Student: The target is the DUF3303 domain-containing protein: MKFMMTFHWAPDKEQRAEAIDRFLRTGGLPPEGIQLLGRWTSADLGSGFDLLETDDAAKLTEFAYQWSDLMELEIMPVLEDAELAAVLGRVAKK

The starting binder is a nanobody, numbered sequentially along its chain: EVQLVESGGGVVQPGGSLRLSCAASGFTLSDANIYWYRQAAGIERELIASIVGDVDPYYVDSVKGRFTISRDNSENTMYLQMNSLRAEDTGLYYCAAAGYRDPSGPRRLYSYWGQGTLVTVSS

Co-folded model of the target and the binder:
Amino acid sequence: MKFMMTFHWAPDKEQRAEAIDRFLRTGGLPPEGIQLLGRWTSADLGSGFDLLETDDAAKLTEFAYQWSDLMELEIMPVLEDAELAAVLGRVAKK
Amino acid sequence: EVQLVESGGGVVQPGGSLRLSCAASGFTLSDANIYWYRQAAGIERELIASIVGDVDPYYVDSVKGRFTISRDNSENTMYLQMNSLRAEDTGLYYCAAAGYRDPSGPRRLYSYWGQGTLVTVSS
């Protein structure tokens, strides 16, 4: 099952410096049991987006906890185009 | 398919040395982030060394100056050289890597973990 984890940084110099240091140490590697499929950062450095795949929601919370001291986090399930097309094909048959 | 396989663990006396290897297959390490983790009994898995991007390697304080992370792109293998080993270094050592897997499709960043290799430091 796929999820988008969205990160938001406050404009705080010390929190940003710590987030950079932690990222340079860890690469933002999630716990075992989560695949990181893609990562994007907004050009203004205010937001980040991880596309994650897992079947264990507890692992998502573990990953969020590793970063929740430095960032505001949102996690939502998402569909890619093929998955969306399959759903729309089923519901549009009327 | 994709594997990371650790080797080189074993029993060693305090002050001794070991070199752990982690061979990658189905996955190219050359541009990957690479990691070594350690898990002692009853403790959560701990990051002890990493190379992320073009930055100098990271080491946790307890191994800094004694352990060296490296990679050999021609062998598609990462290494952990462990010197001046201590009893507290005993544990299960895991390699991990993050990189690309699907050269023919959309580029996807993937993460992989090895199975672990046991290091025992005892007098």

All structures and effects on binding here are computed predictions, not laboratory measurements.

As a first step, does S111R in the binder strengthen or weaken the complex?

Tutor: It is predicted to weaken it greatly. S111, in CDR3, hydrogen bonds to the target's Q35 and to the backbone of its I34. With arginine, the binder cannot be placed reliably, so we can only infer that the long, charged side chain suits this spot badly. The starting design remains the reference, our best so far.

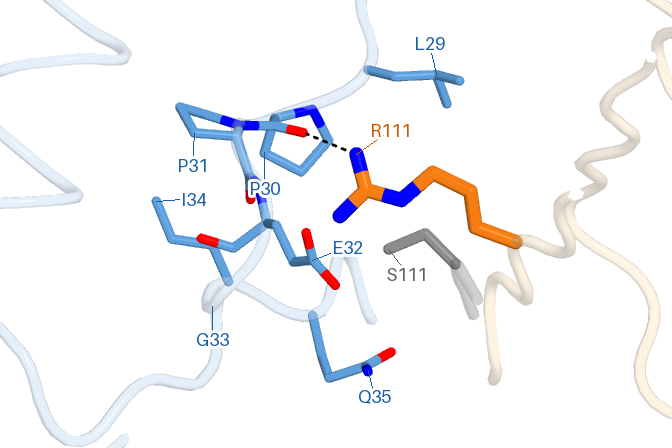
S111R beside target residues L29 to Q35, with the old side chain gray, the new one orange and the target's residues blue. These views use one predicted model apiece and draw its polar contacts as dashes; the text counts only contacts that most of the models share.

Student: Is the S50T+S111D version a better binder than the reference?

Tutor: No, it is predicted to be far poorer. Both serines donate or accept hydrogen bonds, with S50 in CDR2 reaching the backbone of target R25. The variant has no dependable modelled arrangement, and the loss cannot be assigned to either replacement alone.

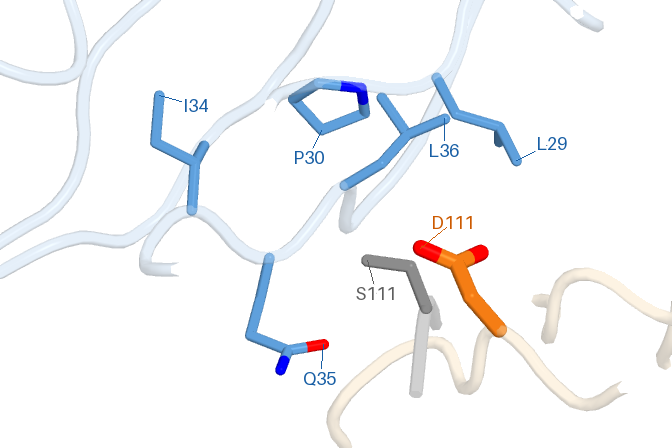
S111D with target residues L29, P30, I34, Q35 and L36.

Student: Might G53F+L109M be expected to bind more poorly?

Tutor: No, better binding is expected. G53 in CDR2 has no steady contact, whereas F53 rests against F23 and L24 on a target helix. In CDR3, M109 keeps leucine's contact with target L36 and its backbone hydrogen bond to target L37, and adds packing against that strand residue. Both plausibly bury more hydrophobic surface, though this step cannot divide the credit. The pair joins the reference.

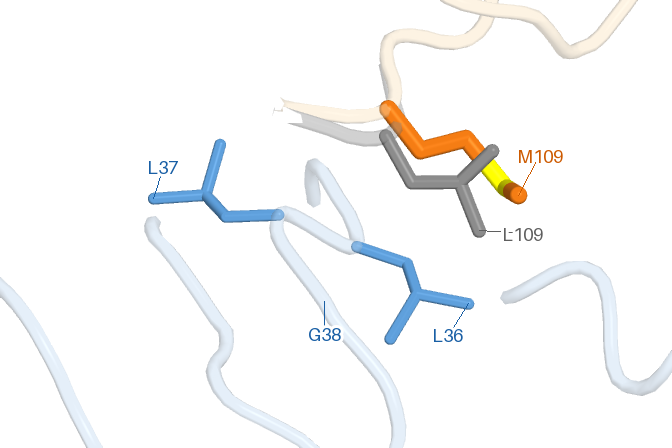
L109M with target residues L36, L37 and G38.

Student: On this new reference, does S111R strengthen or weaken the complex?

Tutor: It weakens it severely in the prediction. R111 trades serine's hydrogen bonds with target Q35 for other target contacts: packing against L29, a hydrogen bond to the P30 backbone and a salt bridge with E32. The binder's A98, M109 and W113 gain contacts too. But framework residues Y37, R45 and L47 lose theirs with target L29, E32 and T26, respectively. Accommodating arginine seems to cost more than it brings.

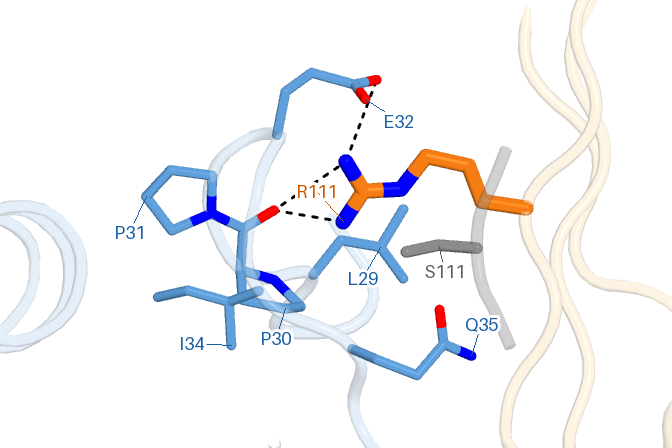
S111R with target residues including L29, P30, E32 and Q35.

Student: Is the F53L version a better binder than the reference?

Tutor: No, its predicted binding is poorer. Leucine only grazes target F23 and L24. It is still hydrophobic, but apparently lacks the reach and broad face of the aromatic ring, so F53 stays.

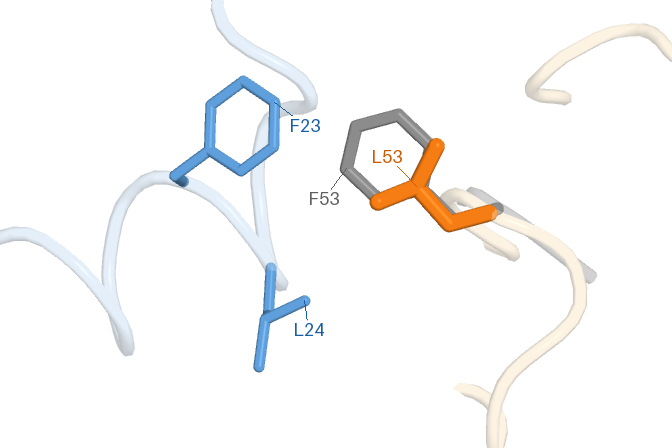
F53L with target residues F23 and L24.

Student: Might V52L be expected to bind more poorly?

Tutor: Yes, poorer binding is expected. V52 in CDR2 sits against target L24 and G27, while leucine meets target R25 and T26 instead. The shift suggests that compact valine fits better where the target's helix ends.

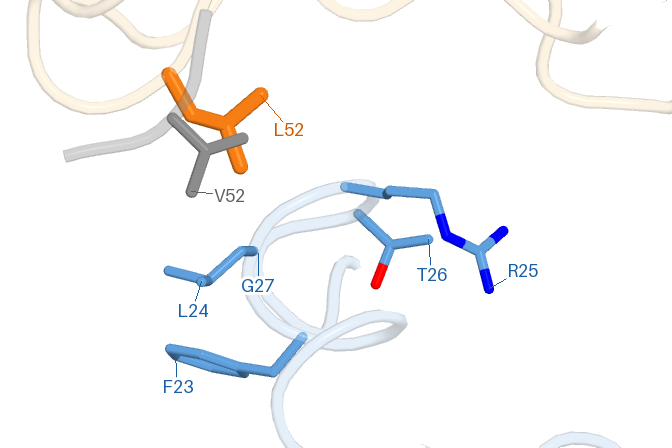
V52L with target residues F23 to G27.

Student: Does F53S+Y58H strengthen or weaken the complex?

Tutor: It is predicted to weaken it. S53 gives up the packing against target F23 and L24, while H58, also in CDR2, lies against target R25 as tyrosine does. Losing the F53 ring is the likelier cause, given F53L, although histidine may contribute.

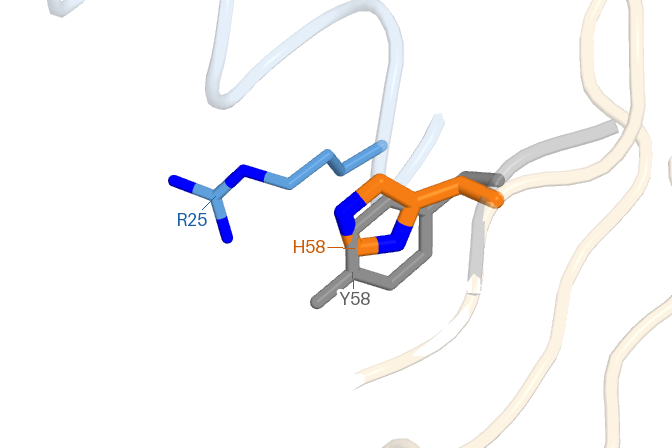
Y58H with target residue R25.

Student: Is the Y35Q+V52W version a better binder than the reference?

Tutor: No, it is modelled as much poorer. Y35 in CDR1 touches target T26 and L29 and hydrogen bonds to the T26 backbone. Glutamine removes that ring, and tryptophan adds bulk where even leucine is unfavorable. Either could be responsible, but the modelled complex is too uncertain to show new contacts.

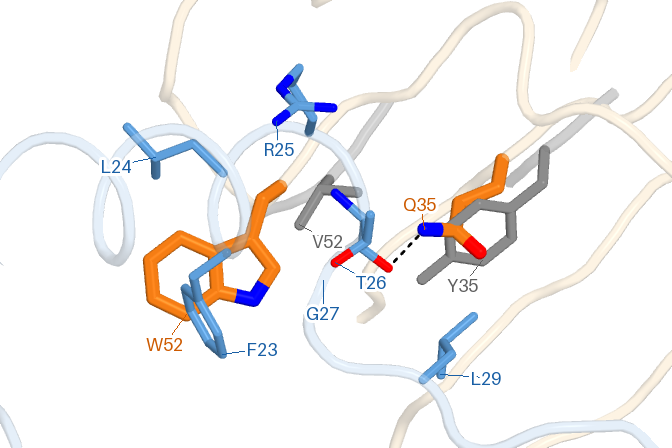
Y35Q+V52W with target residues F23 to G27 and L29.

Student: Might S50D+R108K be expected to bind more poorly?

Tutor: Yes, far poorer binding is expected. D50 loses serine's hydrogen bond to the target's R25 backbone and hardly meets the helix. In CDR3, R108 packs against target L37 and forms a salt bridge with target E80; lysine keeps neither, despite its matching charge. New contacts from the binder's V52, F53 and S111 do not compensate, and either replacement could account for the drop.

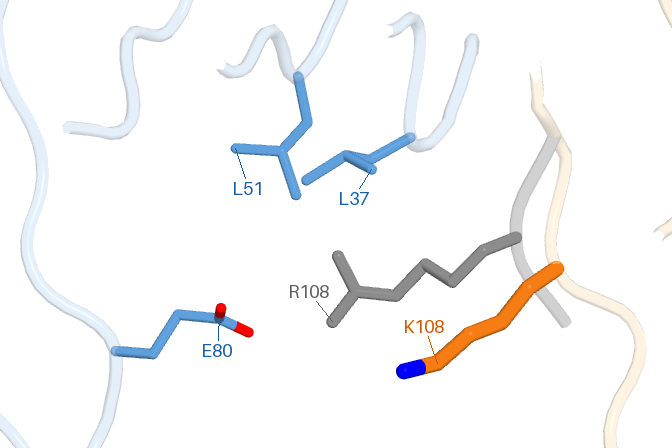
R108K with target residues L37, L51 and E80.

Student: Does S111N strengthen or weaken the complex?

Tutor: It strengthens it, according to the prediction. In the reference, S111 bonds only to target Q35. Asparagine keeps the bond from its own backbone to that residue, hydrogen bonds to the target backbone at I34 and L36, and packs against target L29 and Q35. Its amide can both donate and accept hydrogen bonds, which probably suits this exposed stretch of backbone. S111N is carried forward.

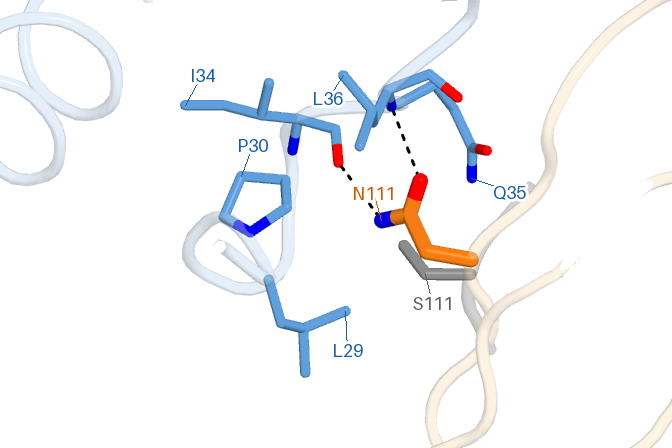
S111N with target residues L29, P30, I34, Q35 and L36.

Student: Is the Y58E+Y110W version a better binder than this reference?

Tutor: No, they are predicted to be on par. E58 still leans on target R25, with no salt bridge appearing despite the opposite charges. In CDR3, Y110 only brushes target Q35 and L36, and tryptophan just skims the latter, so the larger ring seems to add little. Neither replacement is kept.

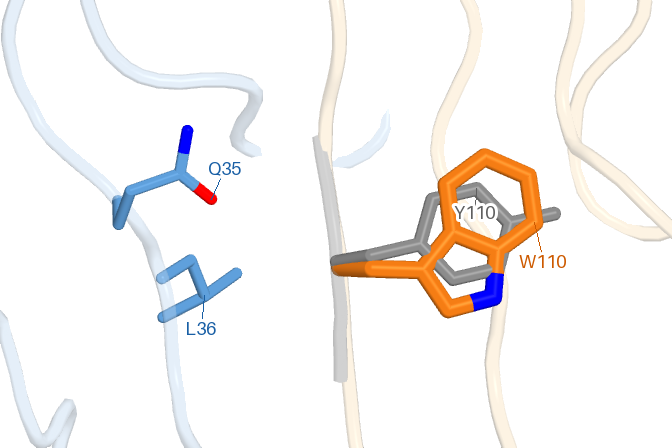
Y110W with target residues Q35 and L36.

Student: Might Y58F be expected to bind more poorly?

Tutor: No, similar binding is expected. Phenylalanine preserves the contact with target R25, suggesting that the tyrosine hydroxyl matters little here. The reference keeps Y58.

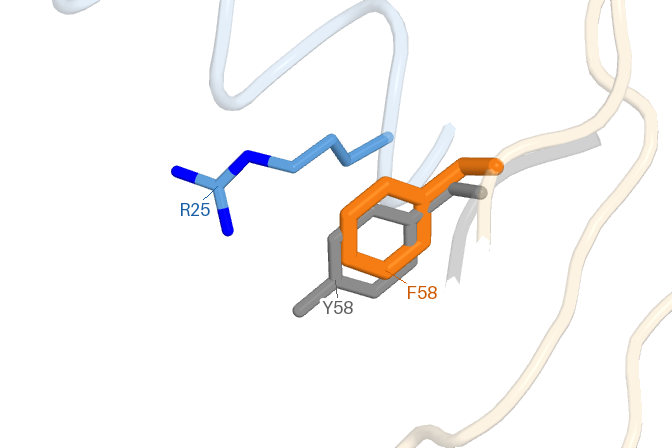
Y58F with target residue R25.

Student: Does Y35I strengthen or weaken the complex?

Tutor: It weakens the modelled complex. Isoleucine still reaches target L29, but loses both the packing against target T26 and the hydrogen bond to its backbone. Tyrosine's length and hydroxyl appear to let it span both residues.

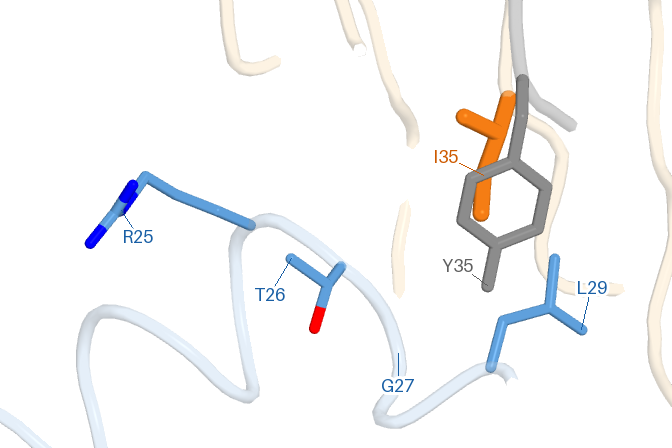
Y35I with target residues R25, T26, G27 and L29.

Student: Is the Y35P+V52Y version a better binder than the reference?

Tutor: No, its computed binding is far poorer. No trustworthy arrangement emerges, so the reasons are inferred. Proline cannot reproduce tyrosine's bond to target T26 and may distort the binder's own strand, while Y52 may crowd the space beside target L24 and G27.

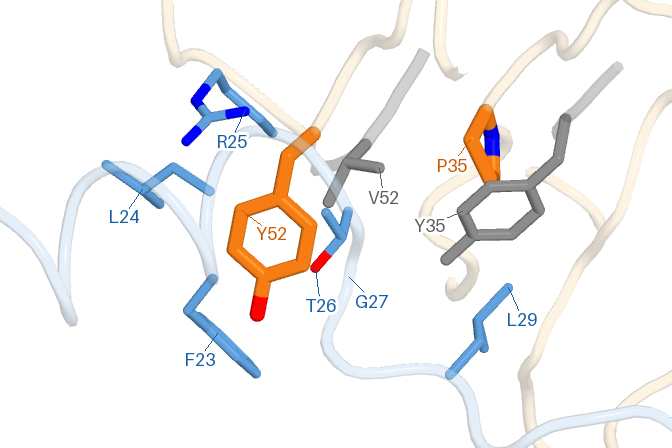
Y35P+V52Y with target residues F23 to G27 and L29.

Student: Might V55R be expected to bind more poorly?

Tutor: No, it is expected to bind better. V55 in CDR2 makes no lasting contact, whereas arginine reaches target L24. No salt bridge appears, so the gain may come from laying the long side chain's hydrocarbon portion against leucine. V55R enters the reference.

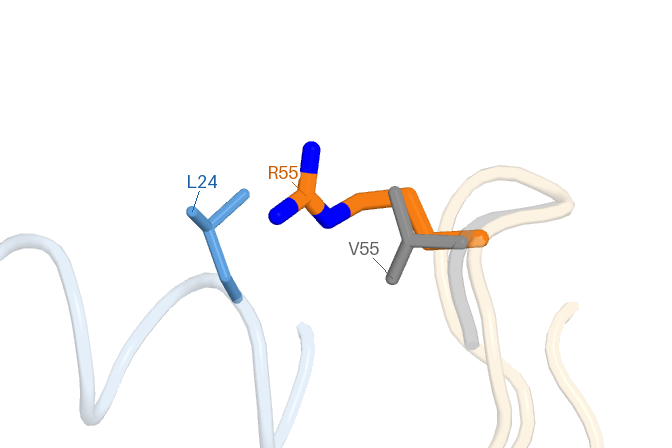
V55R with target residue L24.

Student: Does D102E strengthen or weaken the complex?

Tutor: It is predicted to do neither. This CDR3 position has no steady target contact with either acid, so the extra length presumably has nothing to engage. D102 stays.

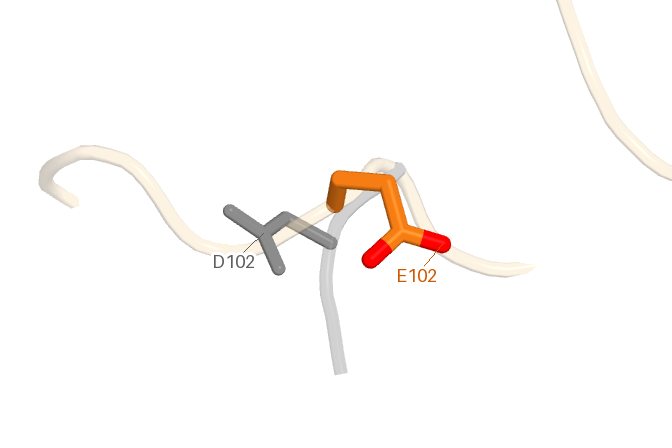
D102E, with no target residue near enough to be drawn.

Student: Is the N111L version a better binder than the reference?

Tutor: No, it is predicted to be much poorer. Leucine is close to asparagine in size, but its side chain cannot hydrogen bond to the target backbone at I34 and L36. The binder's placement becomes uncertain, which suggests that this position needs polar groups as well as a suitable size.

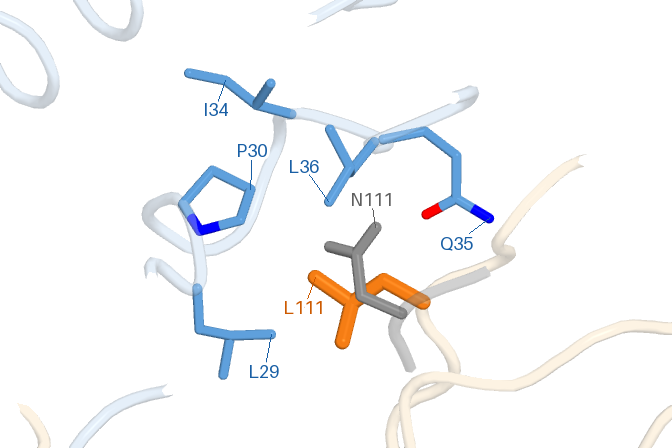
N111L with target residues L29, P30, I34, Q35 and L36.

Student: Might P106V be expected to bind more poorly?

Tutor: No, predicted binding is about the same. Neither residue holds a contact with the target, and CDR3 apparently tolerates losing proline's rigidity here. The reference is unchanged.

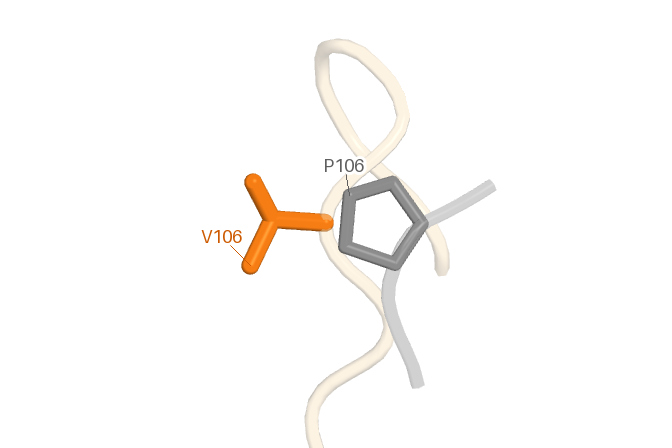
P106V, with no target residue near enough to be drawn.

Student: Does N111S strengthen or weaken the complex?

Tutor: It is expected to weaken it. Serine bonds to target Q35, but lacks asparagine's packing and its bonds to the target's I34 and L36 backbone. Elsewhere, the binder's M109 loses target R39, while F53 gains target G27. This reversal agrees with the S111N step, and N111 stays.

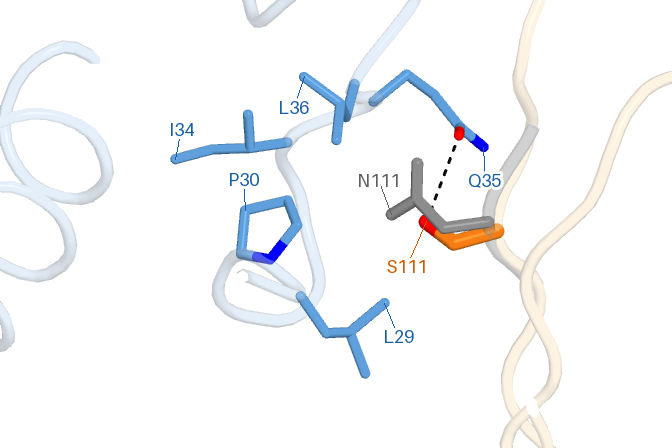
N111S with target residues L29, P30, I34, Q35 and L36.

Student: Which design comes out best overall?

Tutor: The one carrying G53F+V55R+L109M+S111N. It is predicted to bind far better than the starting design, with a confidently modelled interface: EVQLVESGGGVVQPGGSLRLSCAASGFTLSDANIYWYRQAAGIERELIASIVFDRDPYYVDSVKGRFTISRDNSENTMYLQMNSLRAEDTGLYYCAAAGYRDPSGPRRMYNYWGQGTLVTVSS

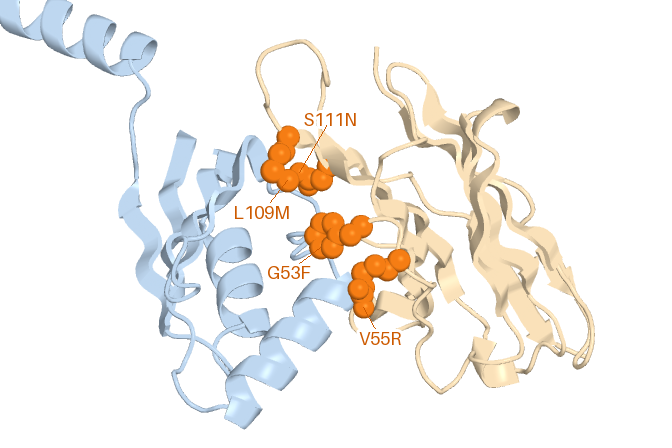
The whole final complex, with the target pale blue, the binder pale orange and the side chains of G53F+V55R+L109M+S111N as orange spheres.

Student: What does this target want from a binder?

Tutor: The predictions favor covering two neighboring surfaces. At the target's helix, F23 to T26, they favor a binder with an aromatic ring at 53, compact valine at 52, arginine's long reach at 55 and tyrosine at 35, which both packs and hydrogen bonds.

Along the target's strand, Q35 to R39, they favor a small, neutral amide at binder position 111 to bond with the backbone. The binder's M109 adds hydrophobic packing and backbone pairing there, though its benefit over leucine is never isolated. Binder residues S50, bonded to the helix backbone, and R108, paired with target E80, also look worth keeping, although they change only alongside other replacements. Framework residues Y37, R45, L47 and W113 complete the interface against target T26, L29 and E32.

Binder positions 58, 102, 106 and 110 appear more tolerant, but show no gain. The predictions argue against arginine or leucine at 111, extra bulk at 52, smaller side chains at 53 and giving up the tyrosine at 35.